The target is a nuclear transport factor 2 family protein from an unclassified Streptomyces, possibly just one domain of it.

Target sequence: MHRDRRAALDTVADAFGRAWTDGAWDAYFALYADDFVFEFPSPPLTGRWTGREAVEHRDRWRAMFEAGRLTTTGEDLRLYDGSWVVTCNHGEGVLRGKPYKGLLTSVFHRIDERGRIVEYREFLGGLTKPV

Starting nanobody, numbered sequentially: QVQLVESGGGLVQAGGSLRLSCAASGITFSNFLMAWYRQDPGKQRALVARIFSARSTRYDDSVKGRFTISRDNAKNTVHLQMNSLKPEDTAVYYCNAWDVYYEEDYWGQGTQVTVSS

Modelled complex:
């Protein structure tokens, strides 16, 4: 279980990275449990969704990447604690019509005992500059 | 101004088919996540199908294998092909567009689908 958990956490973090680098969203979404939390706990985006709303907001988030509105250009750090993997990433994009050049993100994925994603939590940081 | 106009609804016998269409104007269509929702009397609107691209679709479990969503970005249209219709599919169907840039919803006025037994 513990060895399988680390491998499952790496599978999640790698699939997350391939979703925004290679467009492999279906493979990444297949790792989610049927019920999950999708959350942005603090500004500039704020929300916490479960059930059908979590799926809706995750689909919207995917659409933002597919439209080229958000880009993530690299993973800077990967940390593990229990059933969590945290990736710190950098990128840029447009949020609610405002451009951001230096988005620094901390993305928390939590898995269940079967290795499926049950929580996505993202903190958006970095410099906010009008361009 | 964004405008969404639905068409293709009507009365059909159970087992039949309908094709709903939604024509969009006032938008750059490729920047929108498009969807069909249904509304039963006294209830909130519920997702039926959603599409960003041919490879990025979602269906409610109740319609999988029977309904197909598609879009034509050149014509600014989205369609819902509804096959093997059941009386339970009777509802008002709404076209929805979600603007990925401003993160805002736009709605059509709805089209009635009635499936008789």
């Amino acid at each position: 279980m513990h060895r399988d958990r680390r491998a499952a956490l790496d599978t999640v973090a790698d699939a997350f990275g391939r979703a925004w680098t290679d467009g492999a969203w279906d493979a990444y979404f297949a790792l989610y449990a049927d019920d999950f939390v999708f959350e942005f706990p603090s500004p500039p985006l704020t929300g916490r969704w479960t059930g059908r709303e979590a799926v809706e907001h995750r689909d919207r988030w995917r659409a933002m990447f597919e439209a080229g509105r958000l880009t993530t250009t690299g993973e800077d750090l990967r940390l593990y604690d229990g059933s969590w993997v945290v990736t710190c990433n950098h990128g840029e994009g447009v949020l609610r019509g405002k451009p951001y050049k230096g988005l620094l993100t901390s993305v928390f994925h939590r898995i269940d005992e079967r290795g499926r994603i049950v929580e996505y939590r993202e903190f958006l940081g970095g410099l906010t500059k009008p361009v | 101004q964004v405008q969404l106009v639905e068409s293709g609804g009507g009365l059909v016998q159970a087992g039949g088919s309908l094709r709903l269409s939604c024509a969009a104007s006032g938008i750059t269509f490729s920047n929108f996540l498009m969807a069909w929702y249904r509304q039963d009397p006294g209830k909130q609107r519920a997702l039926v199908a959603r599409i960003f691209s041919a490879r990025s679709t979602r269906y409610d479990d109740s319609v999988k294998g029977r309904f197909t969503i598609s879009r034509d970005n050149a014509k600014n249209t989205v369609h819902l092909q509804m096959n093997s219709l059941k009386p339970e599919d009777t509802a008002v169907y709404y076209c929805n567009a979600w603007d990925v840039y401003y993160e805002e919803d736009y709605w059509g006025q709805g089209t009635q689908v009635t499936v008789s037994s």

All structures and binding effects here are computational predictions, not laboratory measurements.

The first variant makes the CDR2 replacement F52L, at a ring that rests on the target's helical A63, E66 and A67. Predicted binding is improved, and L52 is carried forward. Leucine keeps the E66 and A67 contacts while several others shift, so the gain has no clear explanation.

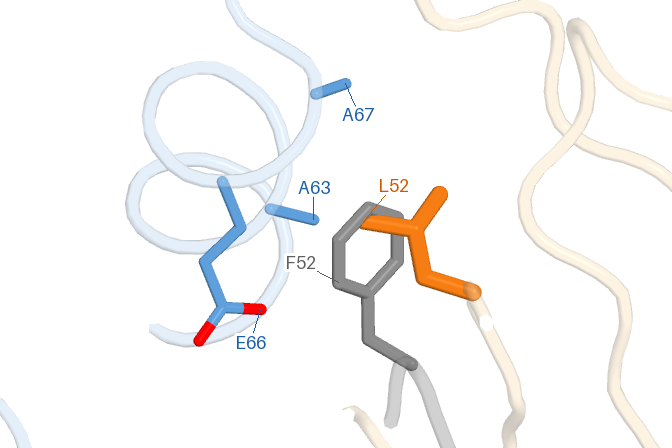
F52L beside target A63, E66 and A67, with the old side chain gray, the new one orange and the target blue. Here and below, any dashes link polar atoms that lie close in one sampled model; only those that persist from model to model count as bonds in the text.

Next, L33R, W98F, V100L and D105A go in together. On the target, L33 touches A63, W98 covers R60 and M64, V100 meets M64 and R69, and D105 forms a salt bridge with R60. The variant scores far below the incumbent and has no reliable pose. Losing an acid and adding an arginine near target R60 may be unfavorable, but no replacement is isolated.

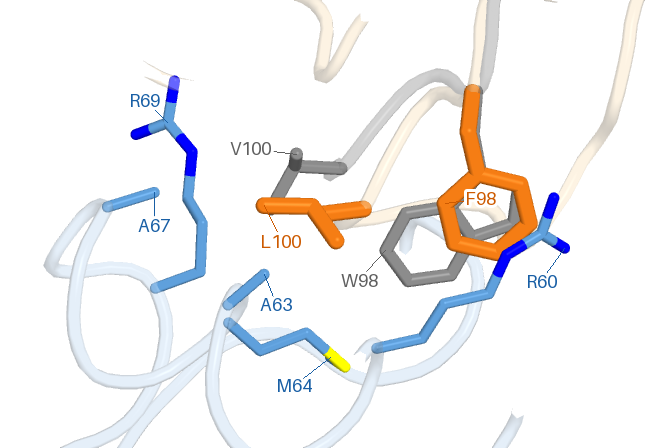
V100L and W98F laid onto the earlier pose, with target R60, A63, M64, A67 and R69.

Another variant combines N31D, S56N, R58Q and W98E. Binder N31 grazes target R69, S56 hydrogen-bonds to target E66, binder R58 pairs with target D26 near R62, and W98 lies against target R60 and M64. Predicted affinity is much lower, with no dependable placement. Trading a broad ring for a small acid could cost packing, though any of the four might contribute.

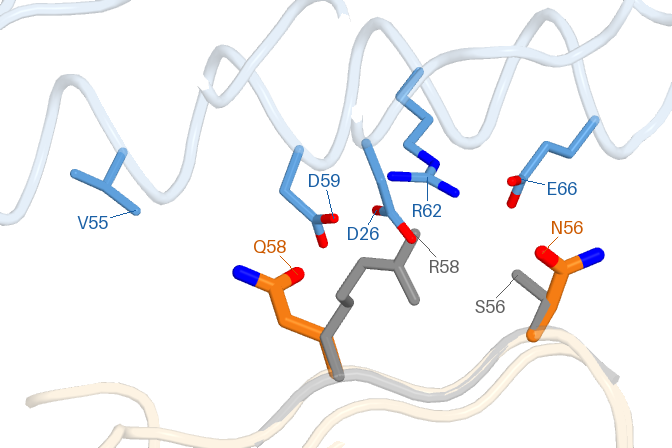
R58Q and S56N laid onto the earlier pose, with target D26, V55, D59, R62 and E66.

E103M changes a CDR3 glutamate that lies against target M64 and R96 and hydrogen-bonds to the latter's backbone. It scores above the incumbent and takes its place. Methionine gives up that bond but adds contacts with target L45 and L95. This patch is largely hydrophobic, so a flexible nonpolar chain probably suits it better than a charge.

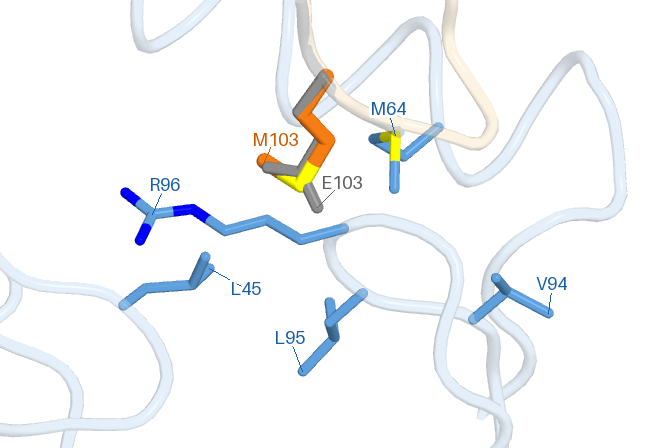
E103M among target L45, M64, V94, L95 and R96.

S56T adds a methyl group to the CDR2 serine that hydrogen-bonds to target E66. Predicted binding is sharply reduced. Threonine loses the bond and only brushes target R62, while binder L52 also leaves E66. The branched side chain may fit poorly among these particular neighbors.

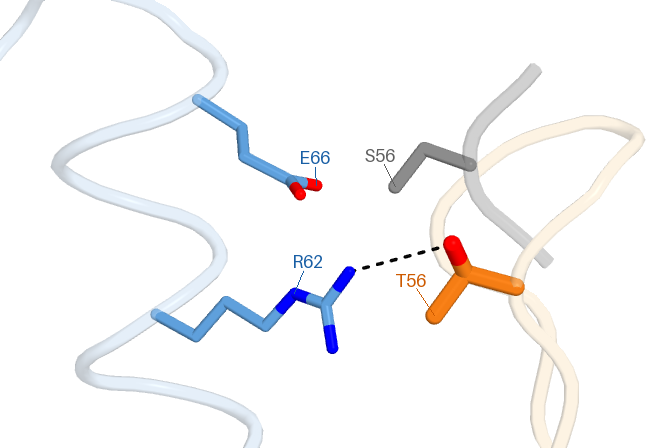
S56T near target R62 and E66.

In CDR3, Y101I replaces a tyrosine that packs against target R69, V94 and G97 and hydrogen-bonds to the G97 backbone. The variant scores below the incumbent. Isoleucine makes backbone bonds to target R96 and G97 but misses V94, and binder M103 loses target L95. It probably gives up the ring's reach without offering a polar contact in return.

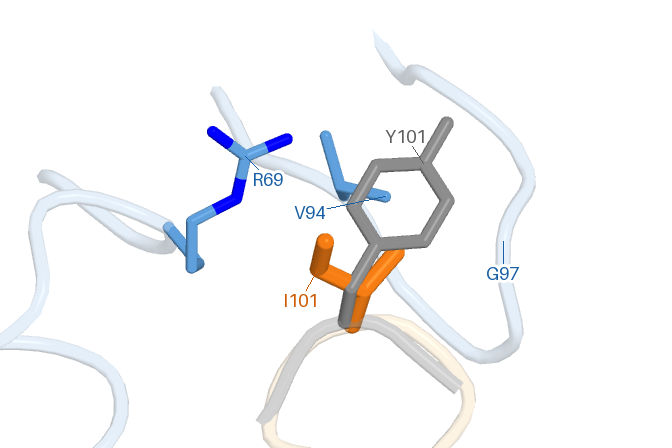
Y101I with target R69, V94 and G97.

Binder N96, which hydrogen-bonds to target R60, is then changed by N96H. Predicted affinity is far lower. Histidine hardly reaches the arginine, suggesting that the compact amide offers a bonding geometry the ring cannot reproduce.

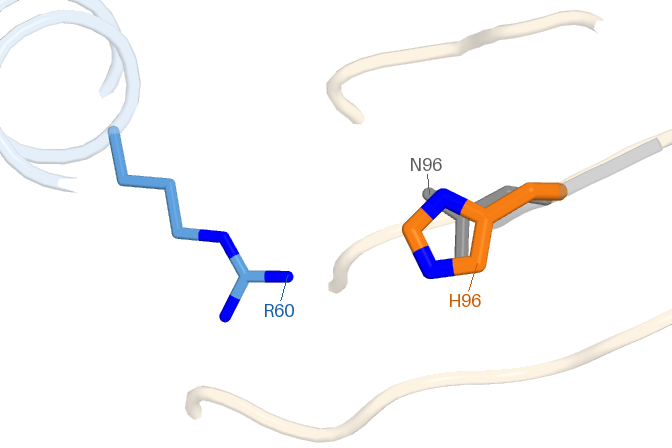
N96H next to target R60.

L33E puts an acid in place of the CDR1 leucine resting on target A63. Predicted binding is greatly reduced. Glutamate makes only glancing contact with target R60 and A63, so it apparently sacrifices nonpolar packing without earning a salt bridge.

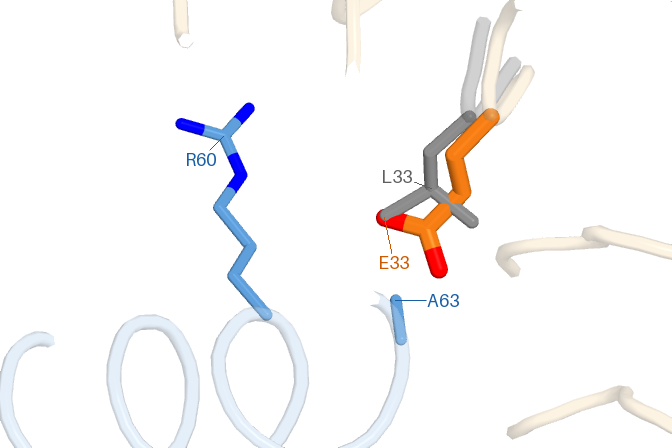
L33E beside target R60 and A63.

L33W swaps the same leucine, with its contact to target A63, for a large aromatic. This variant falls far below the incumbent. Its pose is uncertain, but the space against the helix may be too tight for tryptophan.

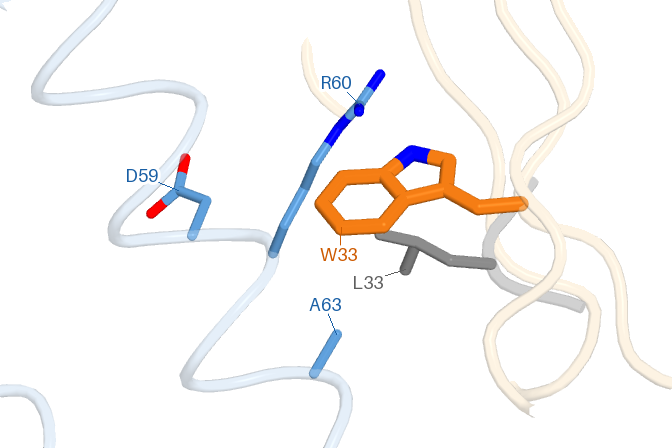
L33W with target D59, R60 and A63.

Y101W enlarges the ring lying against target R69, V94 and G97. Predicted binding is essentially unchanged, and the incumbent keeps tyrosine. Tryptophan preserves all three contacts and the backbone-to-backbone bond with G97. The other bond to G97 disappears, so it seems dispensable here.

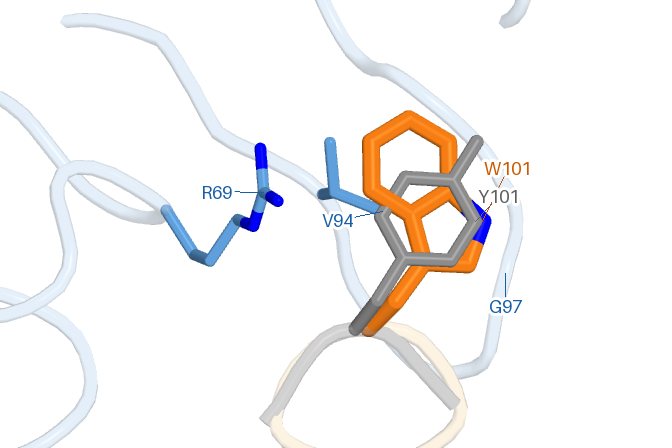
Y101W against target R69, V94 and G97.

N31D, V100W, Y101E and Y102W come as a set. In the incumbent, N31 hydrogen-bonds to target R69, V100 packs against that arginine, Y101 spans target R69, V94 and G97, and Y102 rests on G97. Predicted affinity is much lower. W100 reaches target M64, R69, L70 and L95, but E101 and W102 shift toward target R96, D31 loses its bond, and several CDR2 contacts vanish. The extra CDR3 packing may come at the expense of the overall fit.

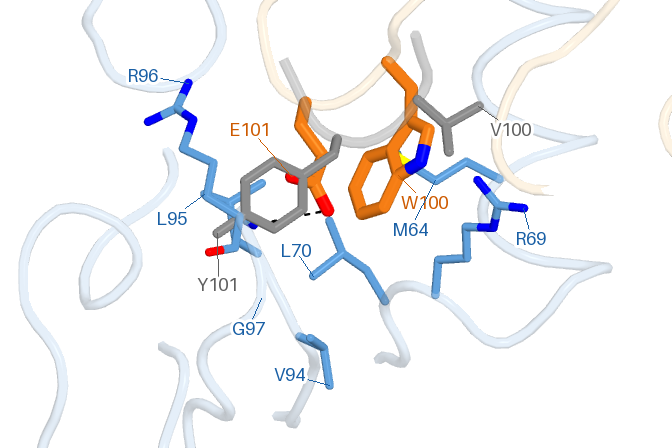
Y101E and V100W, with the old binder laid onto the new pose, near target M64, R69, L70 and V94 through G97.

Y102G removes the side chain that rests on target G97. The result scores far below the incumbent. Glycine scarcely contacts target R96 or G97, and binder N96 loses its bond to target R60. Lost packing and a floppier CDR3 are both plausible causes.

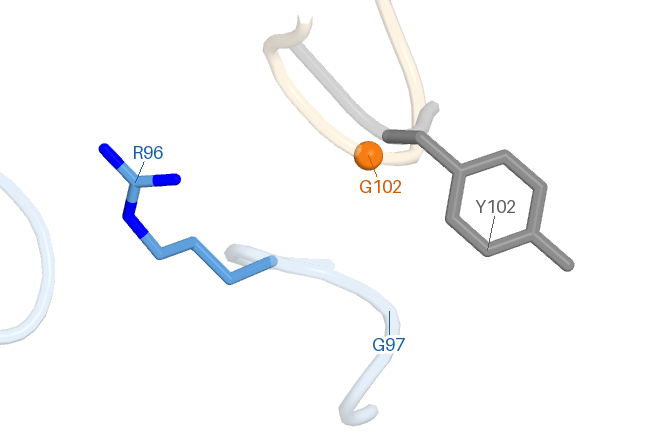
Y102G near target R96 and G97.

R58G, V100D, Y102V and D105K are tried together. Binder R58 and D105 form salt bridges with target D26 and R60, respectively, while V100 and Y102 touch target R69 and G97. Predicted binding is heavily reduced, and no trustworthy pose emerges. Removing both ion pairs and placing lysine near target R60 could explain this, though the effects cannot be separated.

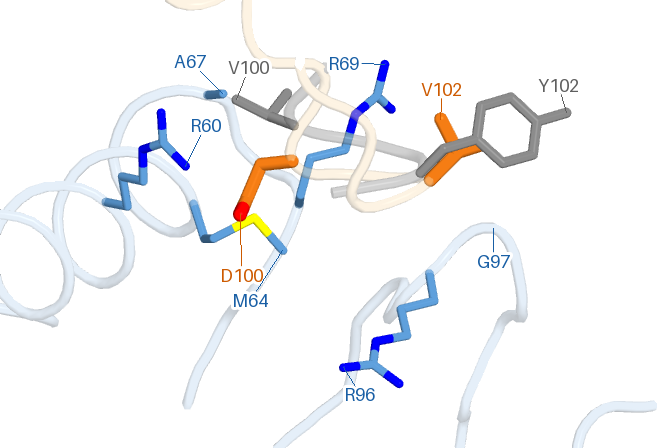
V100D and Y102V laid onto the earlier pose, with target R60, M64, A67, R69, R96 and G97.

The next variant carries R50K, L52W, S56A and V100E. Binder R50 pairs with target D59, L52 covers target A63, E66 and A67, S56 bonds to E66, and V100 meets target R69. It scores well below the incumbent, without a credible placement. Crowding at binder position 52 or the missing hydroxyl at 56 might matter, but neither is tested alone.

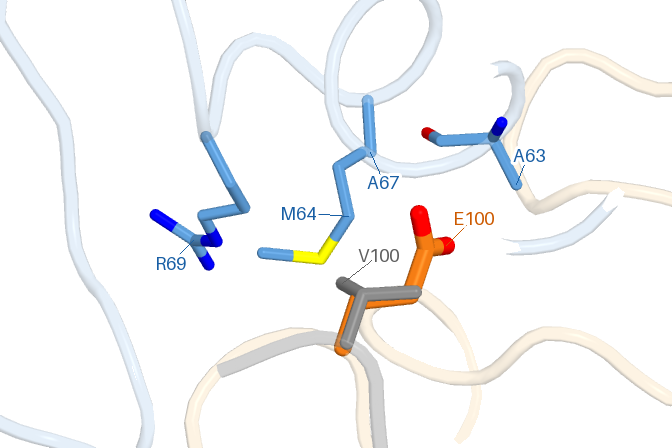
V100E laid onto the earlier pose, with target A63, M64, A67 and R69.

L52F, R55K, S56T and Y101T are then combined. L52 sits on target A63, E66 and A67, binder R55 has no steady partner, S56 bonds to target E66, and Y101 spans target R69, V94 and G97. Predicted affinity is higher, and all four replacements enter the incumbent.

F52 covers the same helical patch, and K55 skims target R62. T56 now packs against and hydrogen-bonds to target R62 and E66. T101 hydrogen-bonds to target R69, which isoleucine did not, and makes backbone bonds to target R96 and G97. No single replacement can take the credit. Since S56T alone scored poorly and F52L earlier scored well, these positions probably depend on their neighbors.

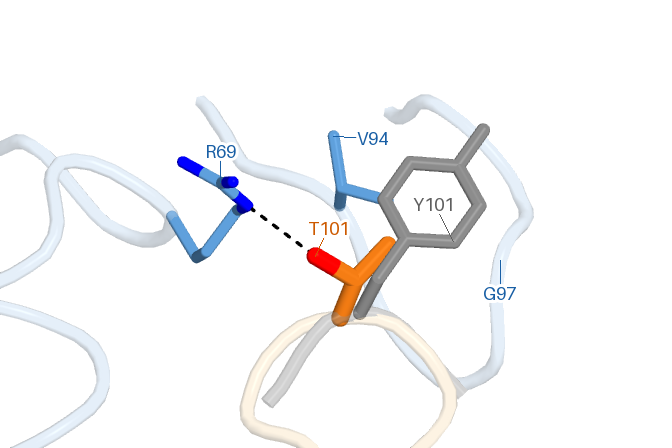
Y101T beside target R69, V94 and G97.

F52M replaces the restored ring on target A63, E66 and A67. Predicted binding is strongly reduced. Methionine only grazes A63 and E66, and binder T56 stops packing against target R62. A flexible, unbranched chain may cover this patch less firmly than phenylalanine or leucine.

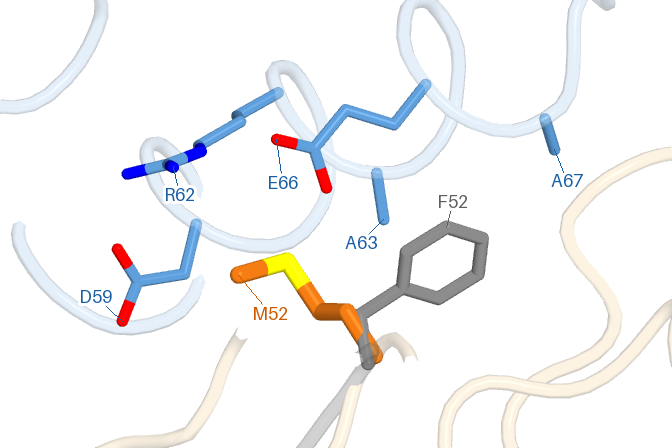
F52M with target D59, R62, A63, E66 and A67.

The best design overall carries R55K, S56T, Y101T and E103M, with position 52 back to phenylalanine. It scores far above the starting nanobody and has a confidently predicted interface.

Final sequence: QVQLVESGGGLVQAGGSLRLSCAASGITFSNFLMAWYRQDPGKQRALVARIFSAKTTRYDDSVKGRFTISRDNAKNTVHLQMNSLKPEDTAVYYCNAWDVTYMEDYWGQGTQVTVSS

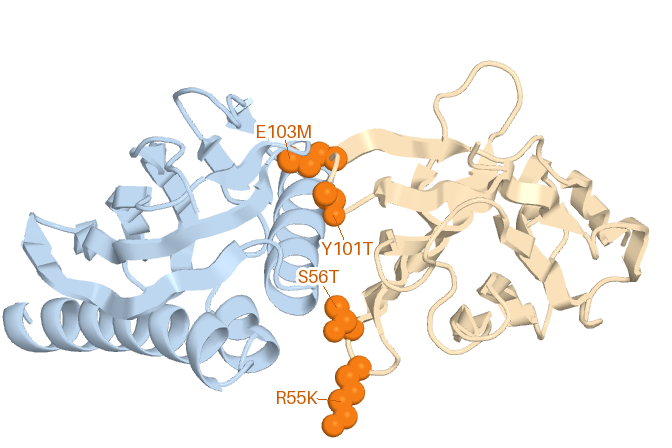
The final complex, with the target pale blue, the binder pale orange and side chains that differ from the start as orange spheres.

The predictions favor a binder that covers the target's D59 to A67 helical face with well-fitted nonpolar side chains: leucine at 33, phenylalanine or leucine at 52 depending on its neighbors, and the retained W98 and V100. In CDR3, they favor methionine at 103 against target L45, M64 and L95, and Y102 against target G97. Position 101 bonds to the target's backbone and accepts an aromatic or, in the final combination, threonine.

Around that packing, the favored design keeps N96, pairs binder R50 and R58 with target D59 and binder D105 with target R60, and places a hydroxyl at 56 toward target E66. The predictions argue against an acid or a bulky ring at 33, methionine at 52, histidine at 96, isoleucine at 101, glycine at 102, and threonine at 56 without its accompanying replacements.